Designing a minibinder against a HicB family antitoxin

A phenylalanine on a helix of the target, flanked by isoleucines, marks a hydrophobic patch with polar residues at its rim and a beta strand nearby. The target is a bacterial HicB family antitoxin from a type II toxin-antitoxin system, possibly a single domain of it. Nothing here has been made or assayed, so every structure and outcome is computed.

Target sequence: MGRKHNISYLTIQVEPNDDGFLARCGDIEGAFAEGDTVQEAIFNCIDVIQMIFEYRRERGEKVIDKIEELPEKYGLTLAFPVEV

Starting binder, 90 residues: GPYFVTFEVETERGWGEATVSPGETKEEIEEAFRAELENFDVTEEDFRGTIRIPFPEDDEDVSQEELTEFARLAIDIFFEVIEELEEENQ

In silico complex, binder last:
Amino acid sequence: MGRKHNISYLTIQVEPNDDGFLARCGDIEGAFAEGDTVQEAIFNCIDVIQMIFEYRRERGEKVIDKIEELPEKYGLTLAFPVEV
Amino acid sequence: GPYFVTFEVETERGWGEATVSPGETKEEIEEAFRAELENFDVTEEDFRGTIRIPFPEDDEDVSQEELTEFARLAIDIFFEVIEELEEENQ
């Protein structure tokens, strides 16, 4: 009987914003960042998320209230528009 | 132990999917993304996608830092492939 692994999937959405791009993680309050490219905005948002995780972990707070079962495979999900 | 990073692409009818693992080389990850992405007309400027990144709740069983660094690598390679495909299509 194996141990249950708890993992949270964070969703980062990117959209154009004036002269650049805005990346936002709607699962965490305050987790957003801008960048000159889509990739830069995403990486900056990940940096913000890491800082929030460290801050809350130091205080013994949960970062995310939702708990999901760890699937056999877990990973990065990227979604993009396709022509149907 | 090995960790898997699943690249999933969500669309209105479903999604394309590529699975990449931390144990794979950069070239293996690039090939997996290329095989999936070459069938679509995706560009960086038109990206309206969603990125799901697994974050463990604590570090005892799965390192958040290791998963985050792998996610950064996978994302970097993903957009490198898009840029290459854009150049090939011009």

The binder lays its second helix against that phenylalanine, target Phe43, and pairs its third strand with target Leu10 and Ile12. It also meets a stretch near the target's C terminus. All replacements are in the binder, and each trial is compared with the running best, initially this design.

Trial 1 changes Arg52 to His, which is predicted to be tolerated. In the third strand, arginine lies against target Tyr9, Thr11 and Thr77 and shares a backbone hydrogen bond with Thr77. The shorter histidine retains only Tyr9, apparently enough here. Arginine stays.

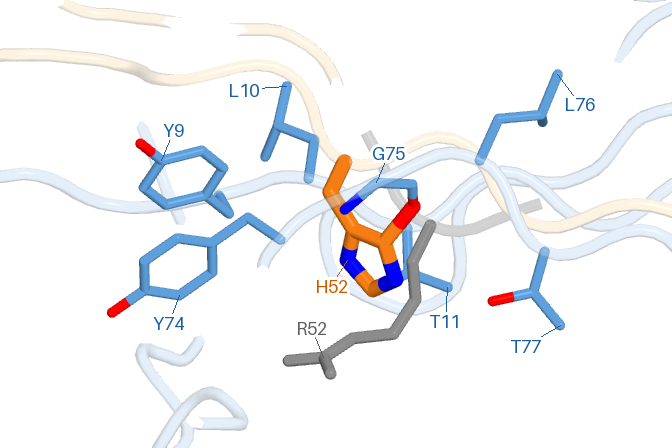
Arg52 to His near target Tyr9, Thr11 and Thr77, with the old side chain gray, the new one orange and target residues blue. These views use one predicted model apiece and draw its polar contacts as dashes; only those that persist from model to model count as bonds in the text.

In trial 2, Ile51 to Val leaves predicted affinity about level. Valine preserves the strand's backbone bond to target Ile12 and its contact with Ile42, but loses Leu76 and Leu78, while binder Ile53 gains contact with Ile12. Both side chains are beta-branched and suit a strand, which may explain the tolerance. The running best is unchanged.

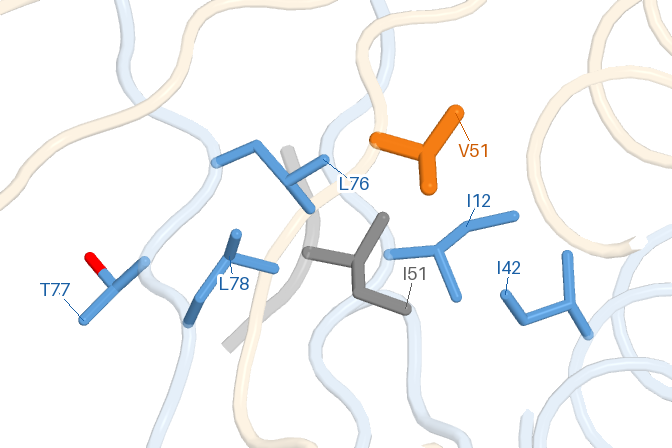
Ile51 to Val among target Ile12, Ile42, Leu76 and Leu78.

Trial 3 combines Phe55 to Glu with Glu57 to Val, and the modelled interface is no better or worse. These loop positions originally make backbone bonds to target Ser8 and Asn6 and touch Leu10, Phe53 and Ile67. The binder shifts, leaving Glu55 grazing target Tyr9 and Val57 without a lasting partner. The contacts do not explain why this costs so little. Neither replacement is kept.

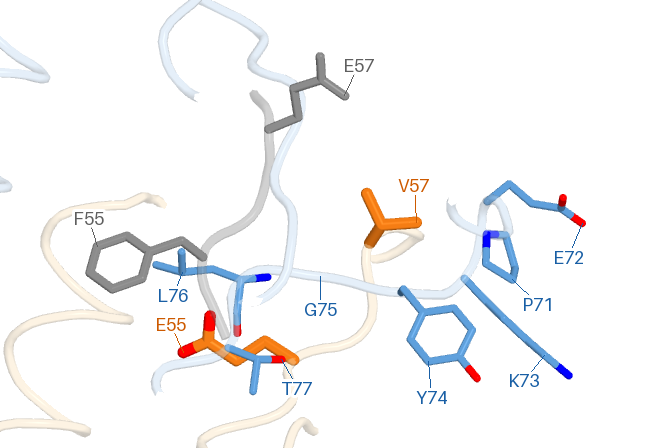
Phe55 to Glu and Glu57 to Val, with the old binder laid onto the new pose and target Pro71 through Thr77 drawn.

Phe4 to Met, in trial 4, has little predicted effect on binding. Either side chain in this N-terminal loop rests against target Lys73. With methionine, the backbone also bonds to target Tyr74 and Gly75, and binder Trp15 meets target Ala79. These additions bring no clear benefit, so phenylalanine remains.

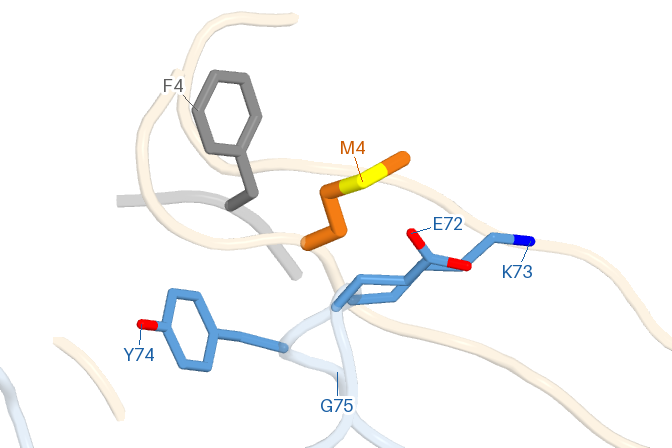
Phe4 to Met beside target Lys73, Tyr74 and Gly75.

Trial 5 takes Phe78 to Leu, with no appreciable change in predicted affinity. The smaller helix residue loses its contact with target Leu78. Elsewhere, binder Phe7 gains a backbone bond to target Thr77, and binder Asp61 a salt bridge to target Arg3, perhaps compensating. The replacement is set aside.

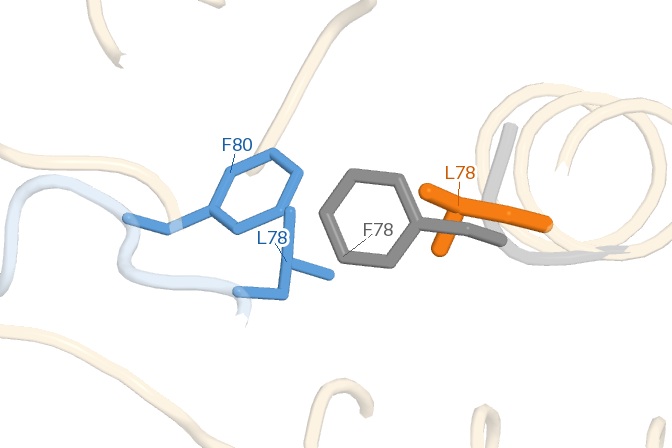
Phe78 to Leu near target Leu78 and Phe80.

For trial 6, Asp61 to Gln is predicted to be neutral. Neither residue holds a steady contact with the target from this loop, so removing the charge probably has little to disturb. Aspartate stays.

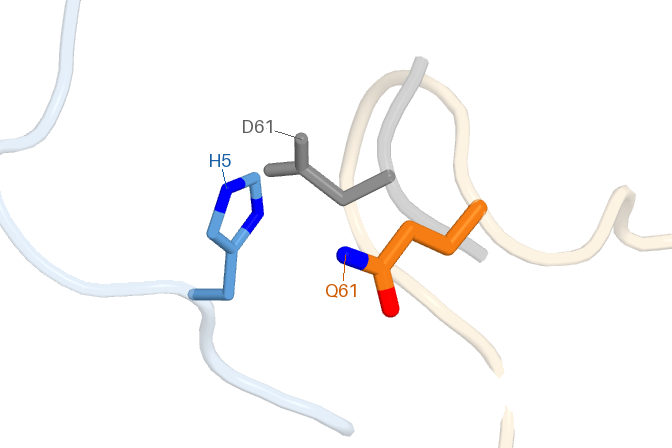
Asp61 to Gln near target His5.

With Ala74 to Leu in trial 7, the modelled interface holds level. Leucine reaches from the second helix to target Leu76, which alanine does not, and binder Asp59 gains a hydrogen bond to target His5. An extra hydrophobic contact need not make a better design, and this one is not adopted.

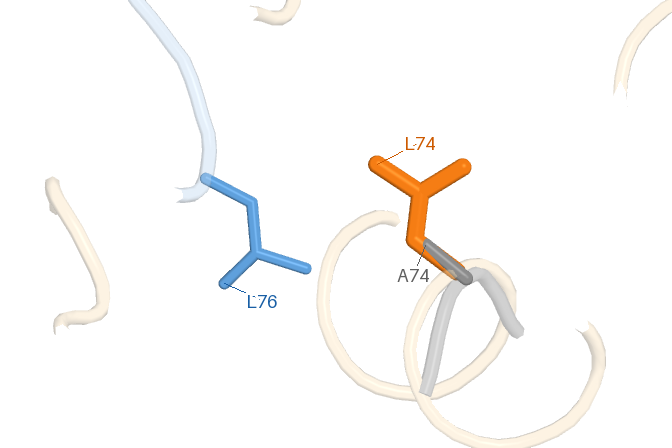
Ala74 to Leu beside target Leu76.

Trial 8 pairs Ile75 to Phe with Asp76 to Glu, and is predicted to impair binding. In the running best, these helix residues touch target Phe43 and Leu76 and hydrogen-bond to Gln39, respectively. The variant cannot be placed reliably, so its contacts are unknown. Larger side chains may crowd the meeting helices, but neither replacement can be singled out. Both are dropped.

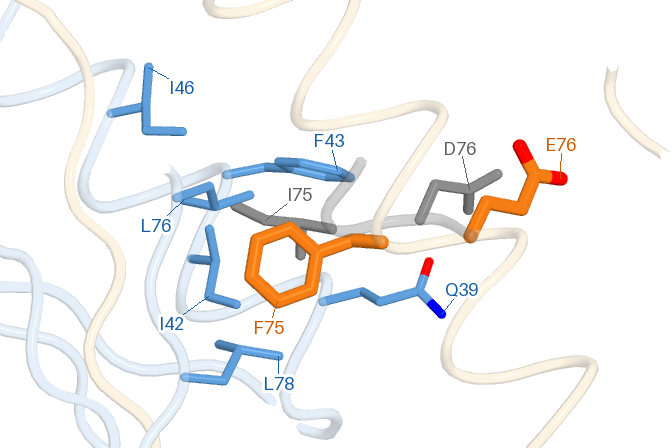
Ile75 to Phe and Asp76 to Glu near target Gln39, Ile42 and Phe43.

In trial 9, Arg48 to Asn and Pro54 to Val together decrease predicted affinity. Beforehand, the loop arginine only skims target Val14, Pro16, Ala79 and Pro81, and the strand proline rests on Ile7. Afterwards there is no trustworthy pose. Losing proline's backbone restraint could matter, as could shortening the arginine. The pair is discarded.

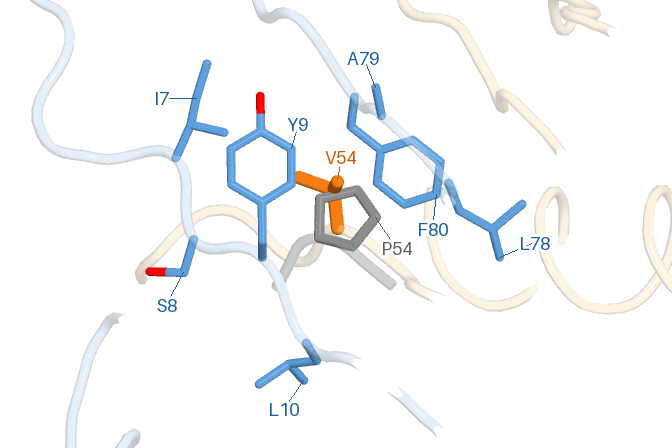
Pro54 to Val near target Ile7, Ser8 and Tyr9.

Trial 10 tries Glu8 to Asn alongside Ile51 to Val, a combination predicted to be tolerated. Asparagine in the first strand still touches target Thr77, but the hydrogen bonds to Leu76, Thr77 and Leu78 disappear. Valine this time retains isoleucine's contacts and adds a backbone bond to target Thr77. The first strand's lost bonds seem dispensable here, though neither replacement is carried forward.

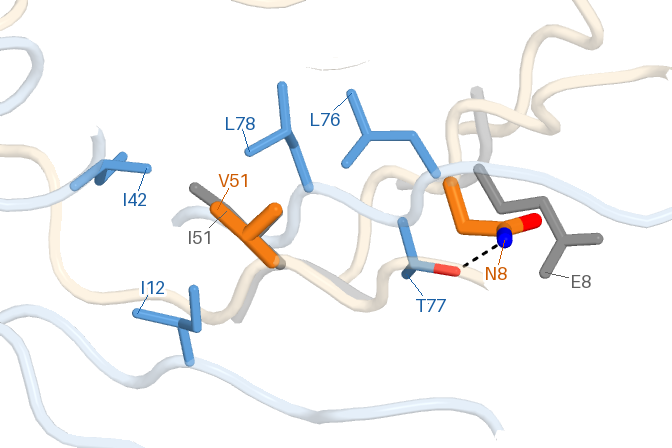
Glu8 to Asn and Ile51 to Val near target Ile12, Ile42 and Thr77.

Trial 11 makes Gly1 to Ser and Thr6 to Ala, and the modelled interface improves. The terminal residue has no stable target contact in either form. Position 6, in the first strand, loses its backbone bonds to target Leu76 and Thr77, and binder Arg52 also leaves Thr77. These losses do not explain the gain, and the credit cannot be divided. Both replacements enter the running best.

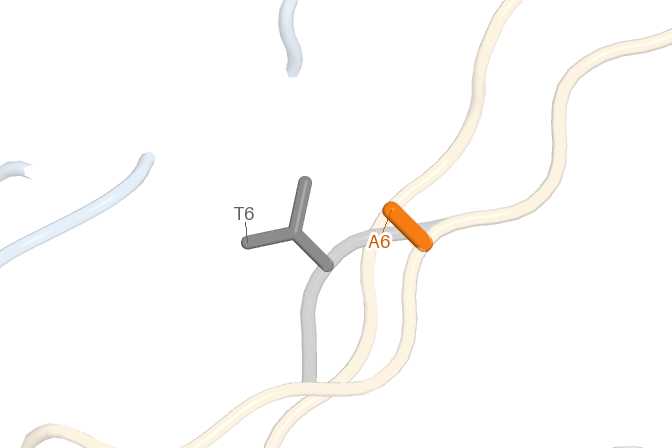
Thr6 to Ala, with the old binder laid onto the new pose and no target residue close enough to draw.

Phe55 to Ile, in trial 12, is predicted to improve binding greatly. Phenylalanine, just beyond the third strand, reaches target Phe53 and Ile64. Isoleucine keeps Ile64 and the backbone bond to Ser8, but gives up Phe53 to nestle against Ser8, Tyr9 and Leu10. As the pose shifts, binder Arg48 gains a salt bridge to target Glu15 and binder Arg52 contacts target Thr11. The compact, branched side chain probably seats the paired strands better than either phenylalanine or the earlier glutamate. It is carried forward.

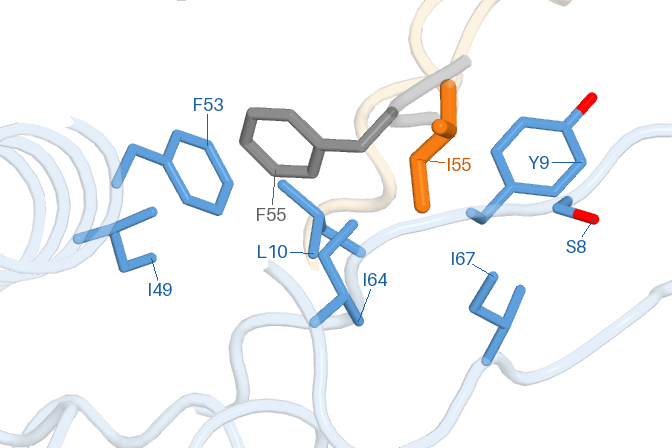
Phe55 to Ile among target Ser8, Tyr9, Leu10, Phe53 and Ile64.

In trial 13, Ile53 to Val and Ile75 to Ala cause a steep decrease in predicted affinity. Valine maintains the strand's backbone bond to target Leu10 but no longer reaches Ile46. Alanine only brushes target Ile42 and Phe43, which isoleucine covers from the helix, and binder Arg72 loses its hydrogen bond to target Gln50. Together the smaller residues probably leave the hydrophobic patch underfilled. Both isoleucines stay.

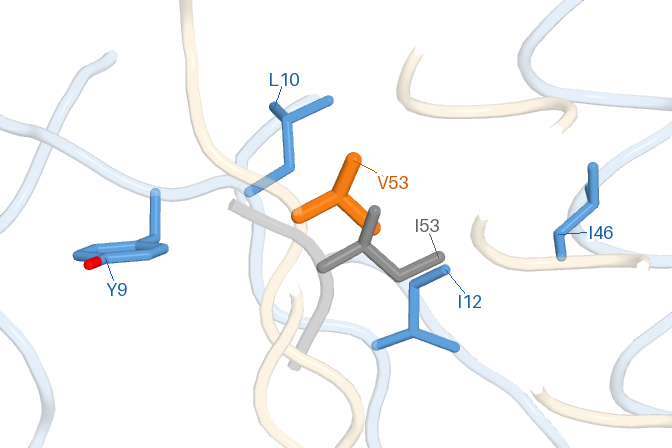
Ile53 to Val near target Leu10, Ile12 and Ile46.

Trial 14 changes Ile51 to Leu and Arg52 to Lys, which is predicted to be severely damaging. Leucine keeps the backbone bond to target Ile12, but its side chain trades Ile42 for Ile12 and Leu78. Lysine retains Tyr9 while losing Leu70 and the hydrogen bond to Thr11. The binder moves, and its Arg48 parts from target Glu15 and Pro16. Leucine's different branching may unsettle the strand, though lysine could equally contribute. Neither is kept.

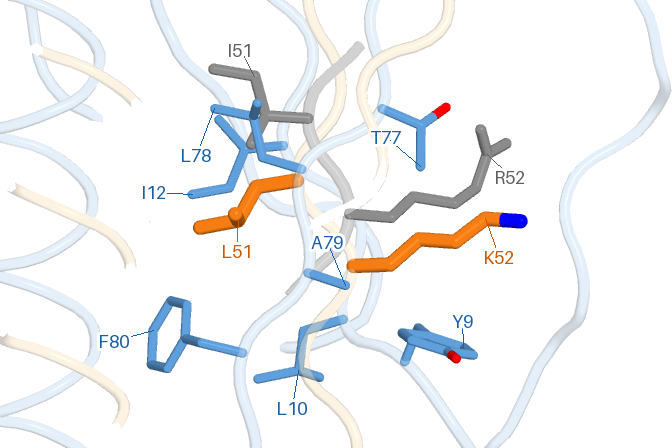
Ile51 to Leu and Arg52 to Lys near target Tyr9, Ile12 and Leu78.

Trial 15 brings Glu44 to Leu together with Gln64 to Met, and is predicted to be advantageous. The loop glutamate touches target Val38 and hydrogen-bonds to its backbone, whereas leucine only grazes Val38 and Phe21. In the second helix, position 64 switches from target Phe53 to Leu10. Flexible, nonpolar methionine plausibly suits that leucine, but its effect is not isolated. Both replacements join the running best.

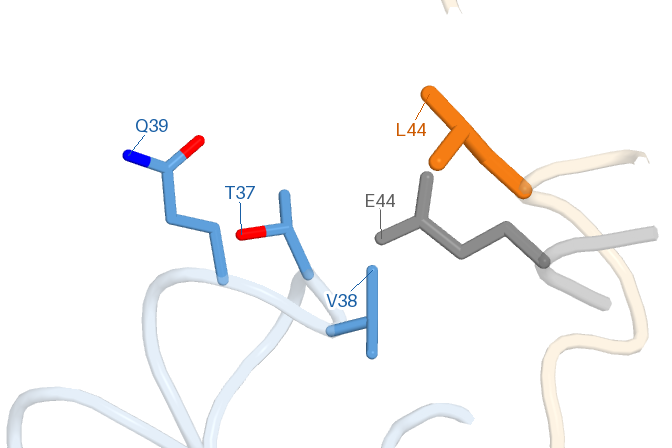
Glu44 to Leu near target Thr37, Val38 and Gln39.

In trial 16, Glu65 to Asp leaves predicted binding essentially unchanged. Glutamate forms a salt bridge from the second helix to target Arg57, which the shorter aspartate does not sustain. This peripheral charge pair seems to contribute little. Glutamate remains.

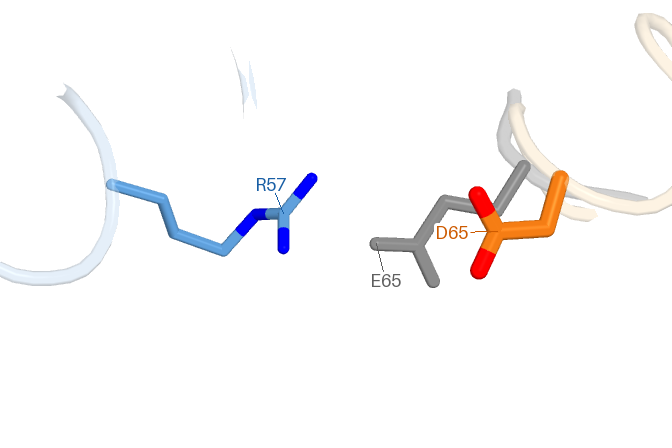
Glu65 to Asp near target Arg57.

With Arg52 to Gly and Ile55 to Phe in trial 17, the modelled interface deteriorates sharply. Glycine forfeits target Tyr9 and Thr11, and generally favors strands poorly. Phenylalanine keeps the backbone bond to Ser8 and touches Leu10 and Ile49, but no longer lies along Ser8 and Tyr9. The pose shifts, and despite new contacts elsewhere, binder Arg48 loses target Pro16 and binder Met64 loses target Leu10. Trial 12 suggests phenylalanine bears some responsibility, while glycine's share is unknown. Both are rejected.

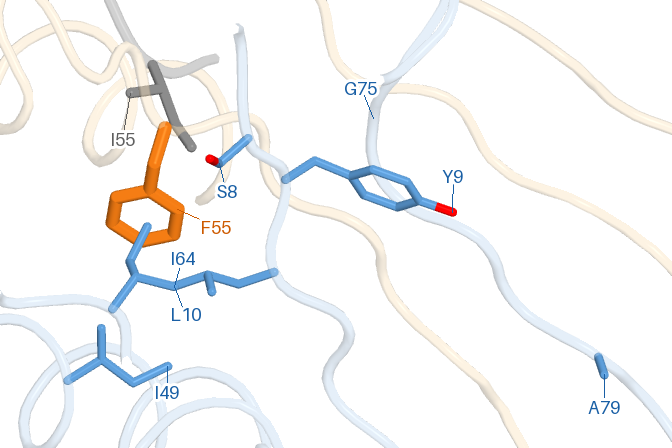
Ile55 to Phe near target Ser8, Tyr9, Leu10 and Ile49.

The overall best is the design from trial 15, carrying Gly1 to Ser, Thr6 to Ala, Glu44 to Leu, Phe55 to Ile and Gln64 to Met. Its interface is confidently modelled, and its predicted binding is far better than the starting design's.

Final binder: SPYFVAFEVETERGWGEATVSPGETKEEIEEAFRAELENFDVTLEDFRGTIRIPIPEDDEDVSMEELTEFARLAIDIFFEVIEELEEENQ

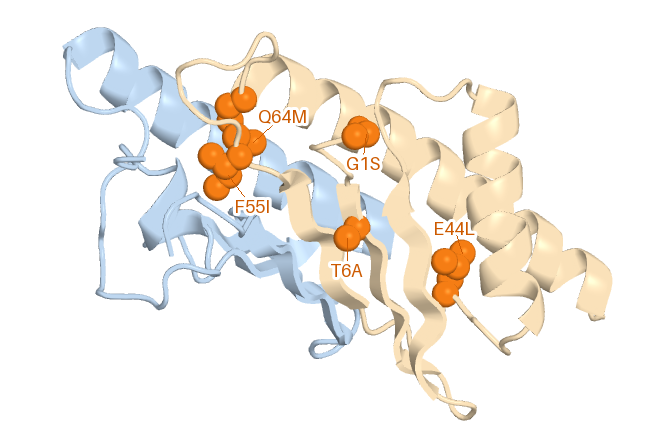
The whole final complex, with the target pale blue, the binder pale orange and side chains that differ from the start as orange spheres.

The predictions favor a binder whose positions 49, 51, 53 and 55 pair through their backbones with target Val14, Ile12, Leu10 and Ser8. Branched hydrophobic side chains suit positions 51, 53 and 55, with Ile55 the best-supported single gain. Arg52 covers target Tyr9 and Thr11, and Arg48 meets target Glu15. On the binder's helix, Met64 reaches target Leu10, while Ile75 and Phe79 cover target Val38, Ile42 and Phe43. Binder Arg72 lies across Phe43 and bonds to target Asp47 and Gln50, and binder Asp76 bonds to target Gln39.

The models argue against phenylalanine at position 55 and, on the evidence of paired replacements only, against shrinking positions 53 and 75, enlarging 75 and 76, replacing Arg48 and Pro54, or putting Leu at 51 and Lys or Gly at 52. Extra contacts with the target's C-terminal stretch bring no predicted gain, so the fit along its early strand and hydrophobic helix face deserves priority.